Biochemist: This site on the IS200/IS605 family transposase combines a strand offering backbone hydrogen bonds, a hydrophobic patch and positively charged loops. How can one minibinder satisfy all three?

The target sequence is: MENEKYTHKKGIVYLNQYHIVFCPKYRRKVLVGDIERDLKRIFEEVAKEHDVQIKAMEIMPDHVHLFISFDPRQHLHKIIQAFKGKSSRILREKYPSLKSRLPSLWTRSYFCCTVGYISEEAVKQYIENQKNV

The starting binder, of 93 residues, is: MSEEELEKVKKRLEEIAKEVVKEFIEAKKIPVGPDDSGDVTIRKKVAGVPFEFKYNREDEDFSLEEFKFLARKFLDRVLEGFRRGEFDEVRRR

Here is the predicted structure of the unmutated complex.
Amino acid sequence: MENEKYTHKKGIVYLNQYHIVFCPKYRRKVLVGDIERDLKRIFEEVAKEHDVQIKAMEIMPDHVHLFISFDPRQHLHKIIQAFKGKSSRILREKYPSLKSRLPSLWTRSYFCCTVGYISEEAVKQYIENQKNV
Amino acid sequence: MSEEELEKVKKRLEEIAKEVVKEFIEAKKIPVGPDDSGDVTIRKKVAGVPFEFKYNREDEDFSLEEFKFLARKFLDRVLEGFRRGEFDEVRRR
């Protein structure tokens, strides 16, 4: 029953996973060297703060691919904004070239593929348990 | 997944790449109105697996070239996911 693709949390069996791709504004090739290293650290911090599992992270000079898993009660768009917002703020403060050359670090756009499966029975029971709290 | 099935998936993904480019071009022609966030979601499905392309029409610095680049990188990753069996459970359901 349990395998590397499924997450068991609070009685819910789910596979709520996403491949996400996004890039810096103007597709600038800025995600290199110290910026890349810091970006990895910041993404790991954001994931920990939001209880997100990063299953894979690939940072290329002009784009990012994240493969993440999280509780289906969380909204993908809010999680993506957490990754983008914190990294943009910290990196632009630390690296003057990012601040002077870009109005923000990232485009507003992203691409995603959902690999989603949630046990219908577990979801129903979870919803009922929340109503009875 | 057999090699033949993977080839069908690859062919469909290539078709999707052309489709999403056309959809992006047409959607960019539509002005963002007062009650319109400008957000667009293009939804596609291959071998039972859904995926989405999300962008904002007001992002004036997100060009067709950038969209095509990211779409290609993303679809390549989806194909790799099929090869690695990442979608096997979703497909069985």

Structural biologist: The structures and binding effects here all come from a model's predictions, not from measurement. Initially, the binder's second strand pairs with target Tyr110 and Cys112, its second helix covers target Phe111, and the loop between them meets the charged loops. This design is our first reference, and any candidate that outranks the reference replaces it.

Biochemist: What do the binder substitutions Phe69Leu and Phe74Trp do together?

Structural biologist: The pair is disfavored by the calculation. In the second helix, Phe69 rests against target Arg27, Asp62 and His63, whereas leucine finds no lasting partner. Phe74 covers target Val21 and Phe111 through Cys113, but tryptophan keeps only Cys113. The binder shifts and loses its original strand pairing, though neither substitution can be blamed individually.

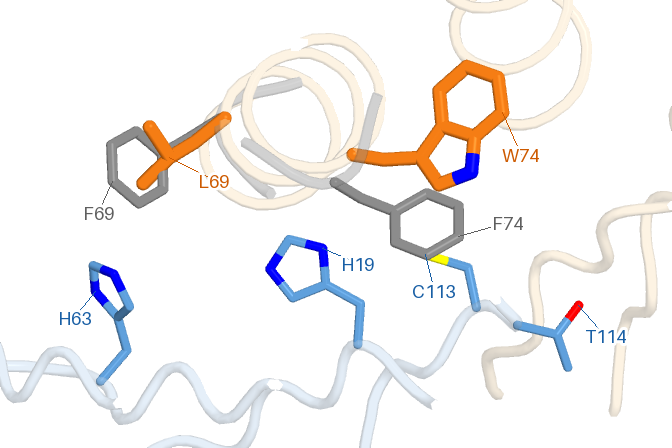
Phe69Leu and Phe74Trp, with old side chains in gray, new ones in orange, and target His19, His63, Cys113 and Thr114 in blue. These views use one predicted model apiece and draw its polar contacts as dashes; only those that persist from model to model count as bonds in the text.

Biochemist: And Glu52Phe, in the second strand?

Structural biologist: Predicted binding is about the same, so the reference stays. Either residue makes the backbone hydrogen bond to target Cys112. The ring adds packing against target Cys112 and Thr114, while binder Glu66 loses its packing against target Tyr26.

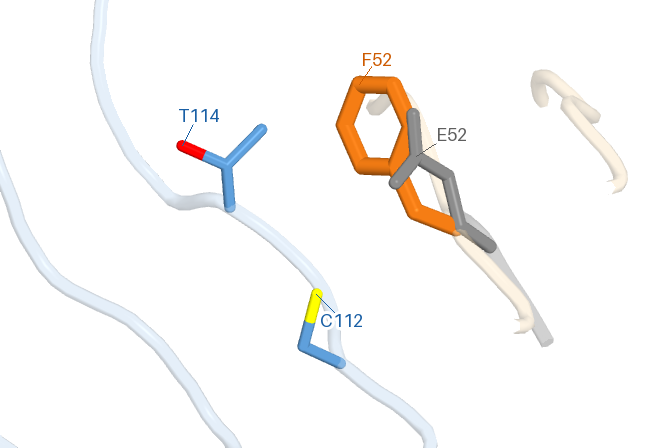
Glu52Phe beside target Cys112 and Thr114.

Biochemist: How about Glu58Trp with Asp61Met, in the loop after that strand?

Structural biologist: This candidate is expected to be a far weaker binder. In the reference, binder Glu58 only grazes target Arg108, while Asp61 lies against target Tyr26 and hydrogen-bonds to it. The candidate cannot be placed reliably on the target, so its contacts offer no explanation.

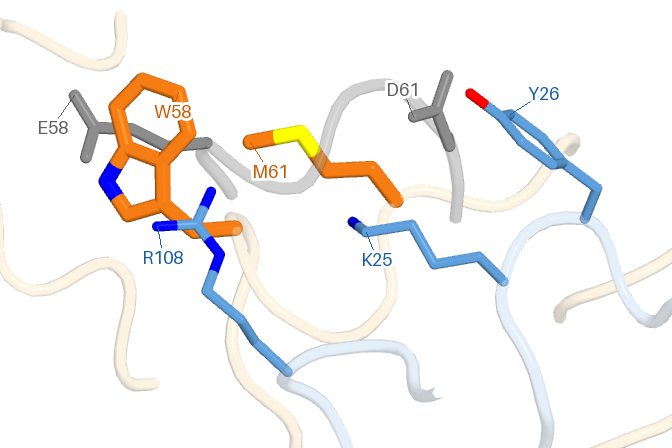
Glu58Trp and Asp61Met superimposed on the reference pose, with target Lys25, Tyr26 and Arg108.

Biochemist: What does Phe69Asn do on its own?

Structural biologist: It is disfavored by the calculation. The small amide keeps none of the ring's contacts with target Arg27, Asp62 and His63. The binder moves, giving up its original strand pairing as its Pro50 bonds to the backbone of target Gly116. I infer that the ring helps seat this reference.

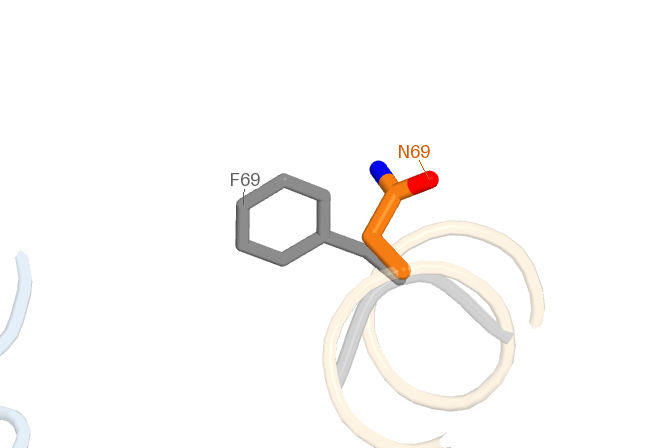
Phe69Asn, with the old binder superimposed on the new pose and no target residue near enough to draw.

Biochemist: And Glu66Tyr, in the same helix?

Structural biologist: A weaker binder is expected. Glutamate lies against target Tyr26 and hydrogen-bonds to the backbone of target Arg27; tyrosine simply leans on that arginine. Binder Asp59 also loses its salt bridge to target Lys25, and binder Phe62 leaves target Thr107. A carboxylate may suit this basic loop better.

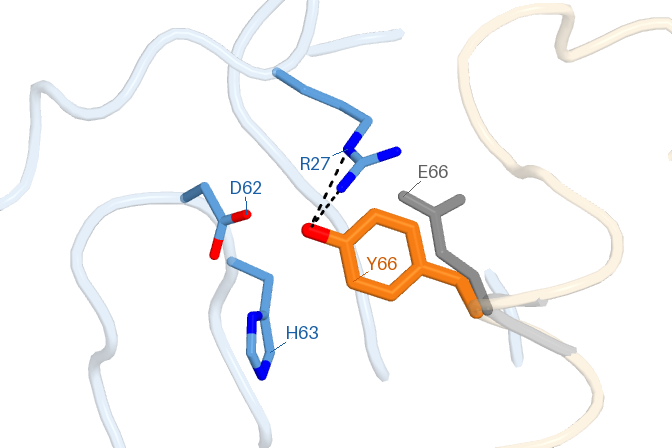
Glu66Tyr with target Arg27, Asp62 and His63.

Biochemist: What happens with Phe69Arg and Ala71Tyr?

Structural biologist: The calculation disfavors them. Arginine hydrogen-bonds to target His63, but gives up the ring's packing and brings a positive charge close to target Arg27. Further along the helix, Ala71 sits against target Phe111, whereas tyrosine holds no consistent contact. The binder shifts, and its Glu66 gains a salt bridge to target Arg27. Charge repulsion or added bulk could be responsible; this candidate cannot separate them.

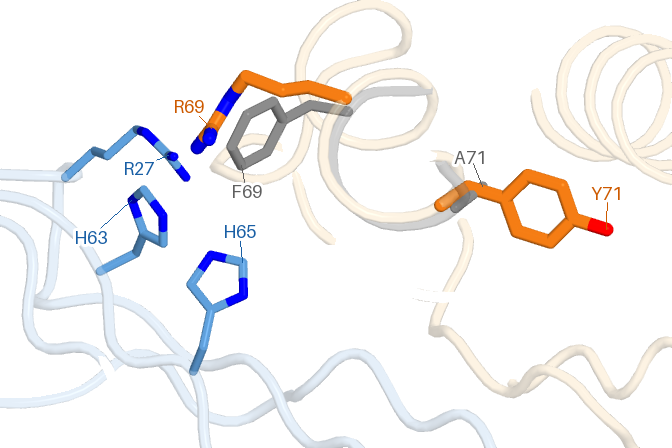
Phe69Arg and Ala71Tyr with target Arg27, His63 and His65.

Biochemist: What about Glu66Asp?

Structural biologist: That is favored by the calculation and becomes the reference. The shorter acid trades glutamate's contacts for packing and a salt bridge with target Arg27, which plausibly explains the gain. Binder Glu89 also meets target Leu15. The bridge from binder Asp59 to target Lys25 disappears here too, so that loss alone hardly explains the Glu66Tyr result.

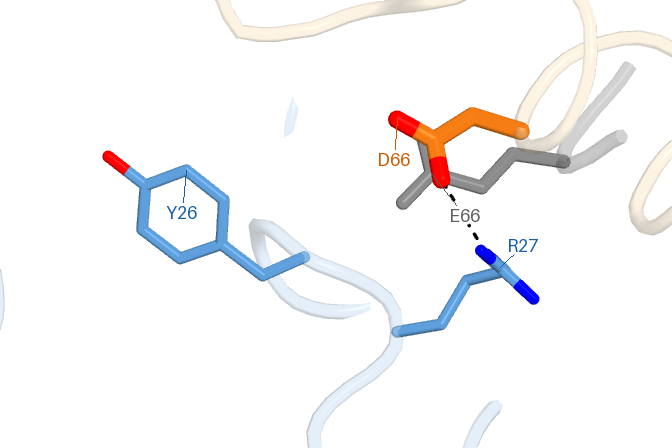
Glu66Asp with target Tyr26 and Arg27.

Biochemist: With Asp66 in place, how does Arg93Gln fare?

Structural biologist: It is expected to be a stronger binder, and the substitution is carried forward. At the binder's very end, arginine lies against target Tyr117, while glutamine only brushes it. Binder Phe74 also loses a contact with target His19. These diminished contacts don't explain the improvement.

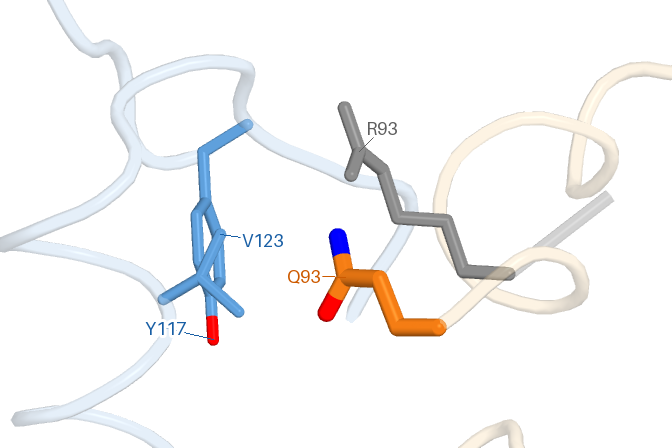
Arg93Gln near target Tyr117 and Val123.

Biochemist: And Tyr55Phe together with Asp61Gly?

Structural biologist: The calculation favors this candidate, so both substitutions join the reference. In the second strand, either ring at 55 scarcely reaches target Ser109. In the loop, Asp61 now has a salt bridge to target Lys25 besides its contacts with target Tyr26; glycine replaces these with a hydrogen bond between its backbone and that of Tyr26. Nearby, binder Asp59 gains packing against target Thr107, and binder Phe62 against target Cys23. Glycine's flexibility may let the loop settle, but neither substitution is tested alone.

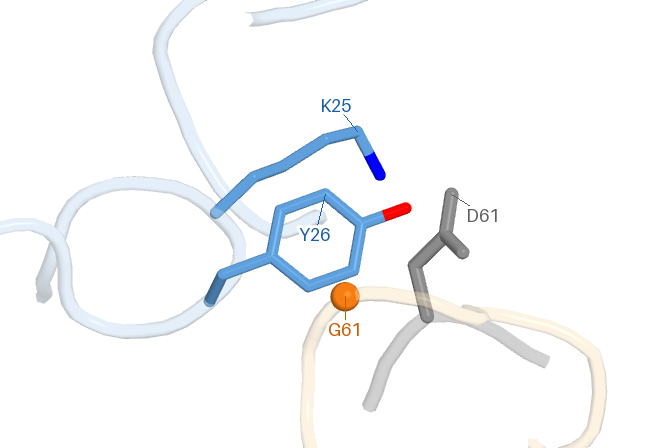
Asp61Gly beside target Lys25 and Tyr26.

Biochemist: What comes of Lys54Val with Gly61Ile?

Structural biologist: A far weaker binder is expected. Valine preserves the strand's backbone bond and packing with target Tyr110. Isoleucine touches target Lys25, Tyr26 and Pro103 but lacks glycine's backbone bond, and the packing just gained by binder Asp59 and Phe62 goes. A side chain branched so near the backbone may strain this loop, although valine could contribute too.

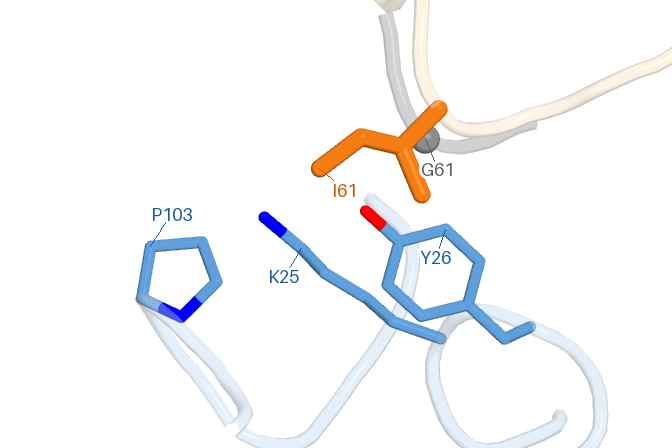
Gly61Ile with target Lys25, Tyr26 and Pro103.

Biochemist: How about Glu60Pro and Phe87Glu?

Structural biologist: The calculation finds little difference, and the reference stands. Proline gives up the loop glutamate's hydrogen bond to target Tyr26. In the third helix, Phe87 covers target Cys113, Thr114 and Val115, while glutamate has no regular partner. Those contacts seem dispensable here, unless the two effects offset each other.

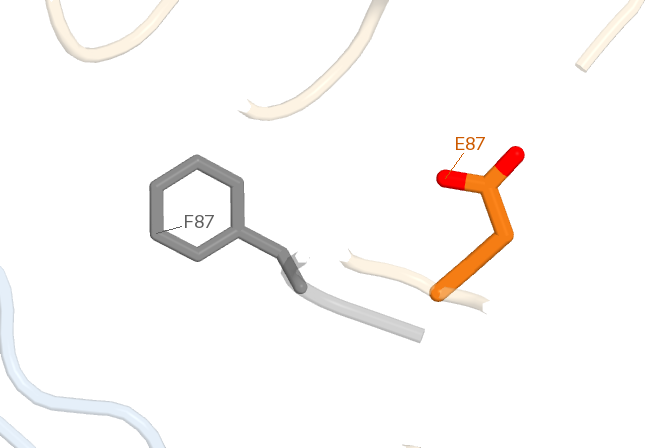
Phe87Glu, with the old binder superimposed on the new pose and no target residue within drawing range.

Biochemist: And Lys54Arg alone?

Structural biologist: It is neither favored nor disfavored, so lysine stays. Arginine retains the backbone bond and packing with target Tyr110 and adds another hydrogen bond to it. Such a bond competes with water, which may be why it brings no evident benefit.

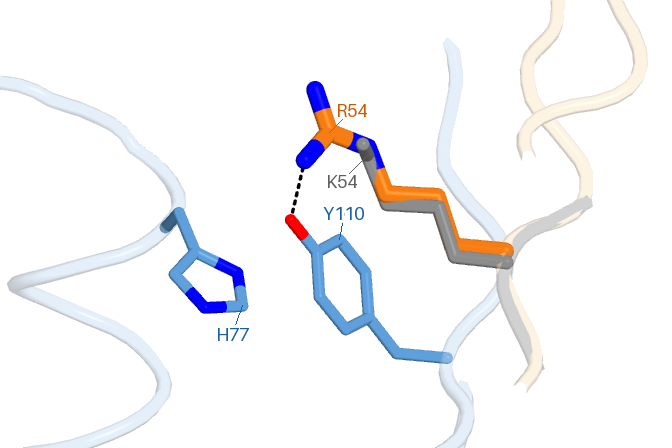
Lys54Arg with target His77 and Tyr110.

Biochemist: What do Gly61Tyr and Phe69Gln do?

Structural biologist: Predicted binding is essentially unchanged, and neither is kept. Tyrosine preserves the backbone bond to target Tyr26 while lying against target Lys25, Tyr26, Leu102 and Pro103, so position 61 can hold a large residue. Of the three target partners of binder Phe69, glutamine retains only Arg27. The extra loop packing might compensate, or glutamine might simply be tolerated in this reference.

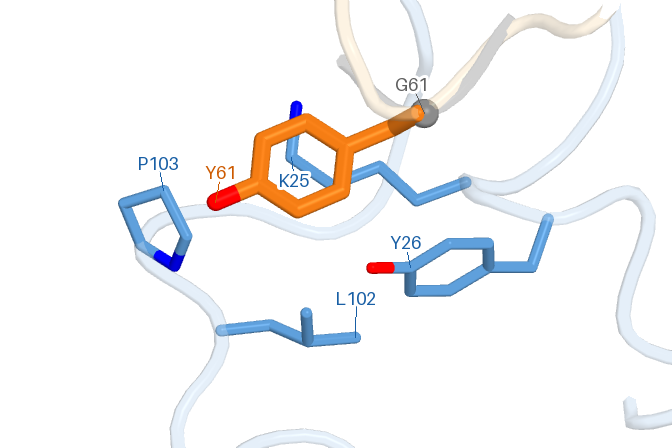
Gly61Tyr among target Lys25, Tyr26, Leu102 and Pro103.

Biochemist: What about Asp39Glu with Glu89Arg?

Structural biologist: This candidate comes out about level with the reference, which remains. In the first strand, Asp39 forms a salt bridge with target Arg108, which the longer glutamate hardly contacts. In the third helix, Glu89 bridges to target Lys5 and rests on target Tyr117, but also sits near the like charge of target Glu2. Arginine keeps none of this, perhaps shedding repulsion along with attraction.

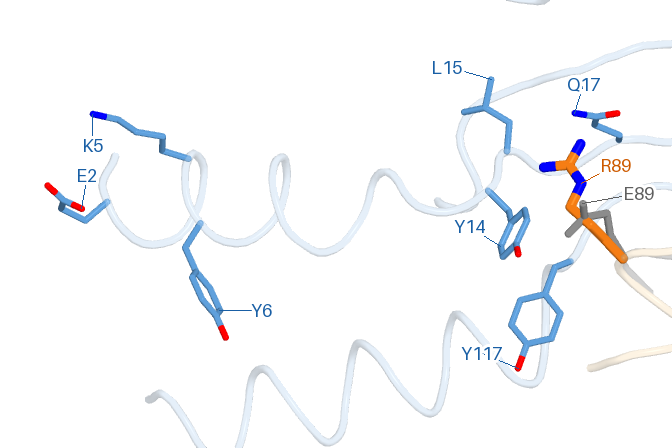
Glu89Arg with target Glu2, Lys5, Tyr6, Tyr14, Leu15, Gln17 and Tyr117.

Biochemist: And Asp59Ala, back in the loop?

Structural biologist: It is strongly disfavored by the calculation. In this reference, aspartate forms a salt bridge with target Lys25, nestles against target Thr107 and Arg108, and hydrogen-bonds to that arginine's backbone. Alanine maintains none of these. The binder shifts, and the backbone bond from its Glu52 slips from target Cys112 to Thr114. With only one substitution involved, I infer that this acid anchors the binder between the two basic loops.

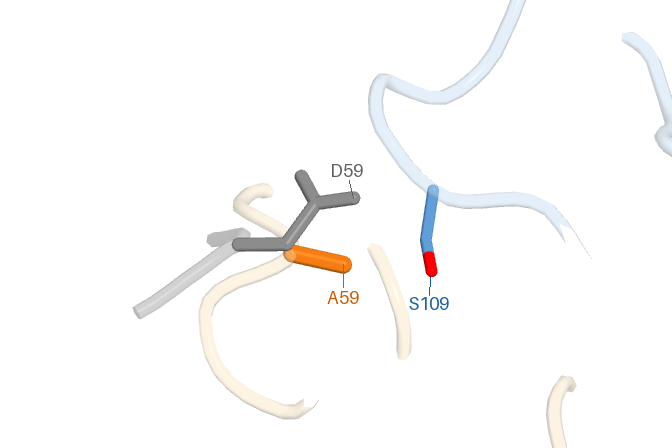
Asp59Ala near target Ser109, with the old binder superimposed on the new pose.

Biochemist: How do Glu60Phe and Arg92Trp fare?

Structural biologist: They are expected to leave binding much as it is, and are not carried forward. Phenylalanine only skims target Tyr26, losing the loop glutamate's hydrogen bond. In the third helix, Arg92 has a marginal contact with target Tyr117, and tryptophan has nothing persistent. Neither ring appears to find a surface to bury.

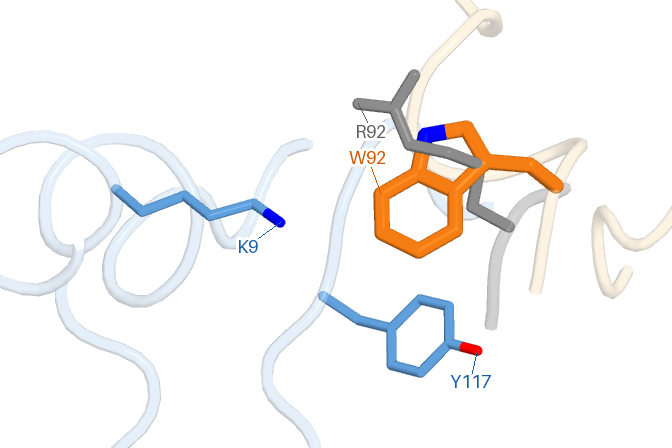
Arg92Trp with target Lys9 and Tyr117.

Biochemist: Which design ranks highest overall?

Structural biologist: The one carrying Tyr55Phe, Asp61Gly, Glu66Asp and Arg93Gln. It is expected to be a far stronger binder than the start, and its interface is predicted with confidence.

Its sequence is: MSEEELEKVKKRLEEIAKEVVKEFIEAKKIPVGPDDSGDVTIRKKVAGVPFEFKFNREDEGFSLEDFKFLARKFLDRVLEGFRRGEFDEVRRQ

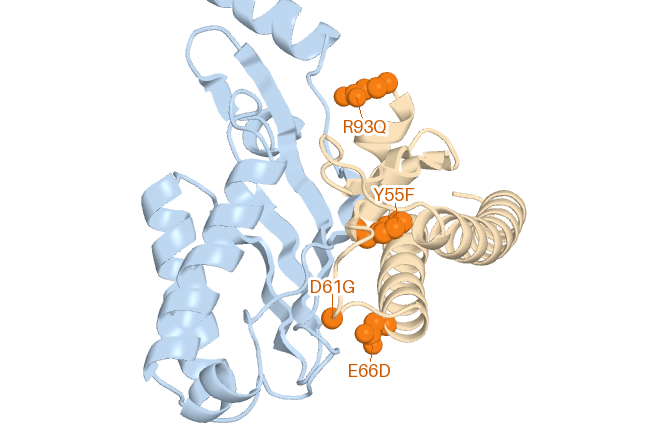
The final complex, with the target in pale blue, the binder in pale orange and the side chains that differ from the start as orange spheres.

Biochemist: So what does this target want from a binder?

Structural biologist: The predictions favor short acids facing its basic loops: Asp59 between target Lys25 and Arg108, and Asp66 against target Arg27. They favor keeping the backbone of binder positions 52 and 54 paired with target Cys112 and Tyr110, with some freedom in those side chains. In the best design, binder Phe53, Phe62, Phe67, Leu70 and Phe74 surround target Phe111, though most of that hydrophobic cluster is never varied. Phenylalanine is the best-supported choice at binder position 69, and position 61 appears to need a residue that preserves the backbone bond to target Tyr26, as glycine and tyrosine do.

The predictions argue most clearly against removing the acid at binder position 59, and also against tyrosine at 66 or asparagine at 69. Isoleucine or methionine at 61, leucine or arginine at 69, valine at 54 and larger rings at 58, 71 or 74 deserve caution, although each is disfavored only as part of a pair.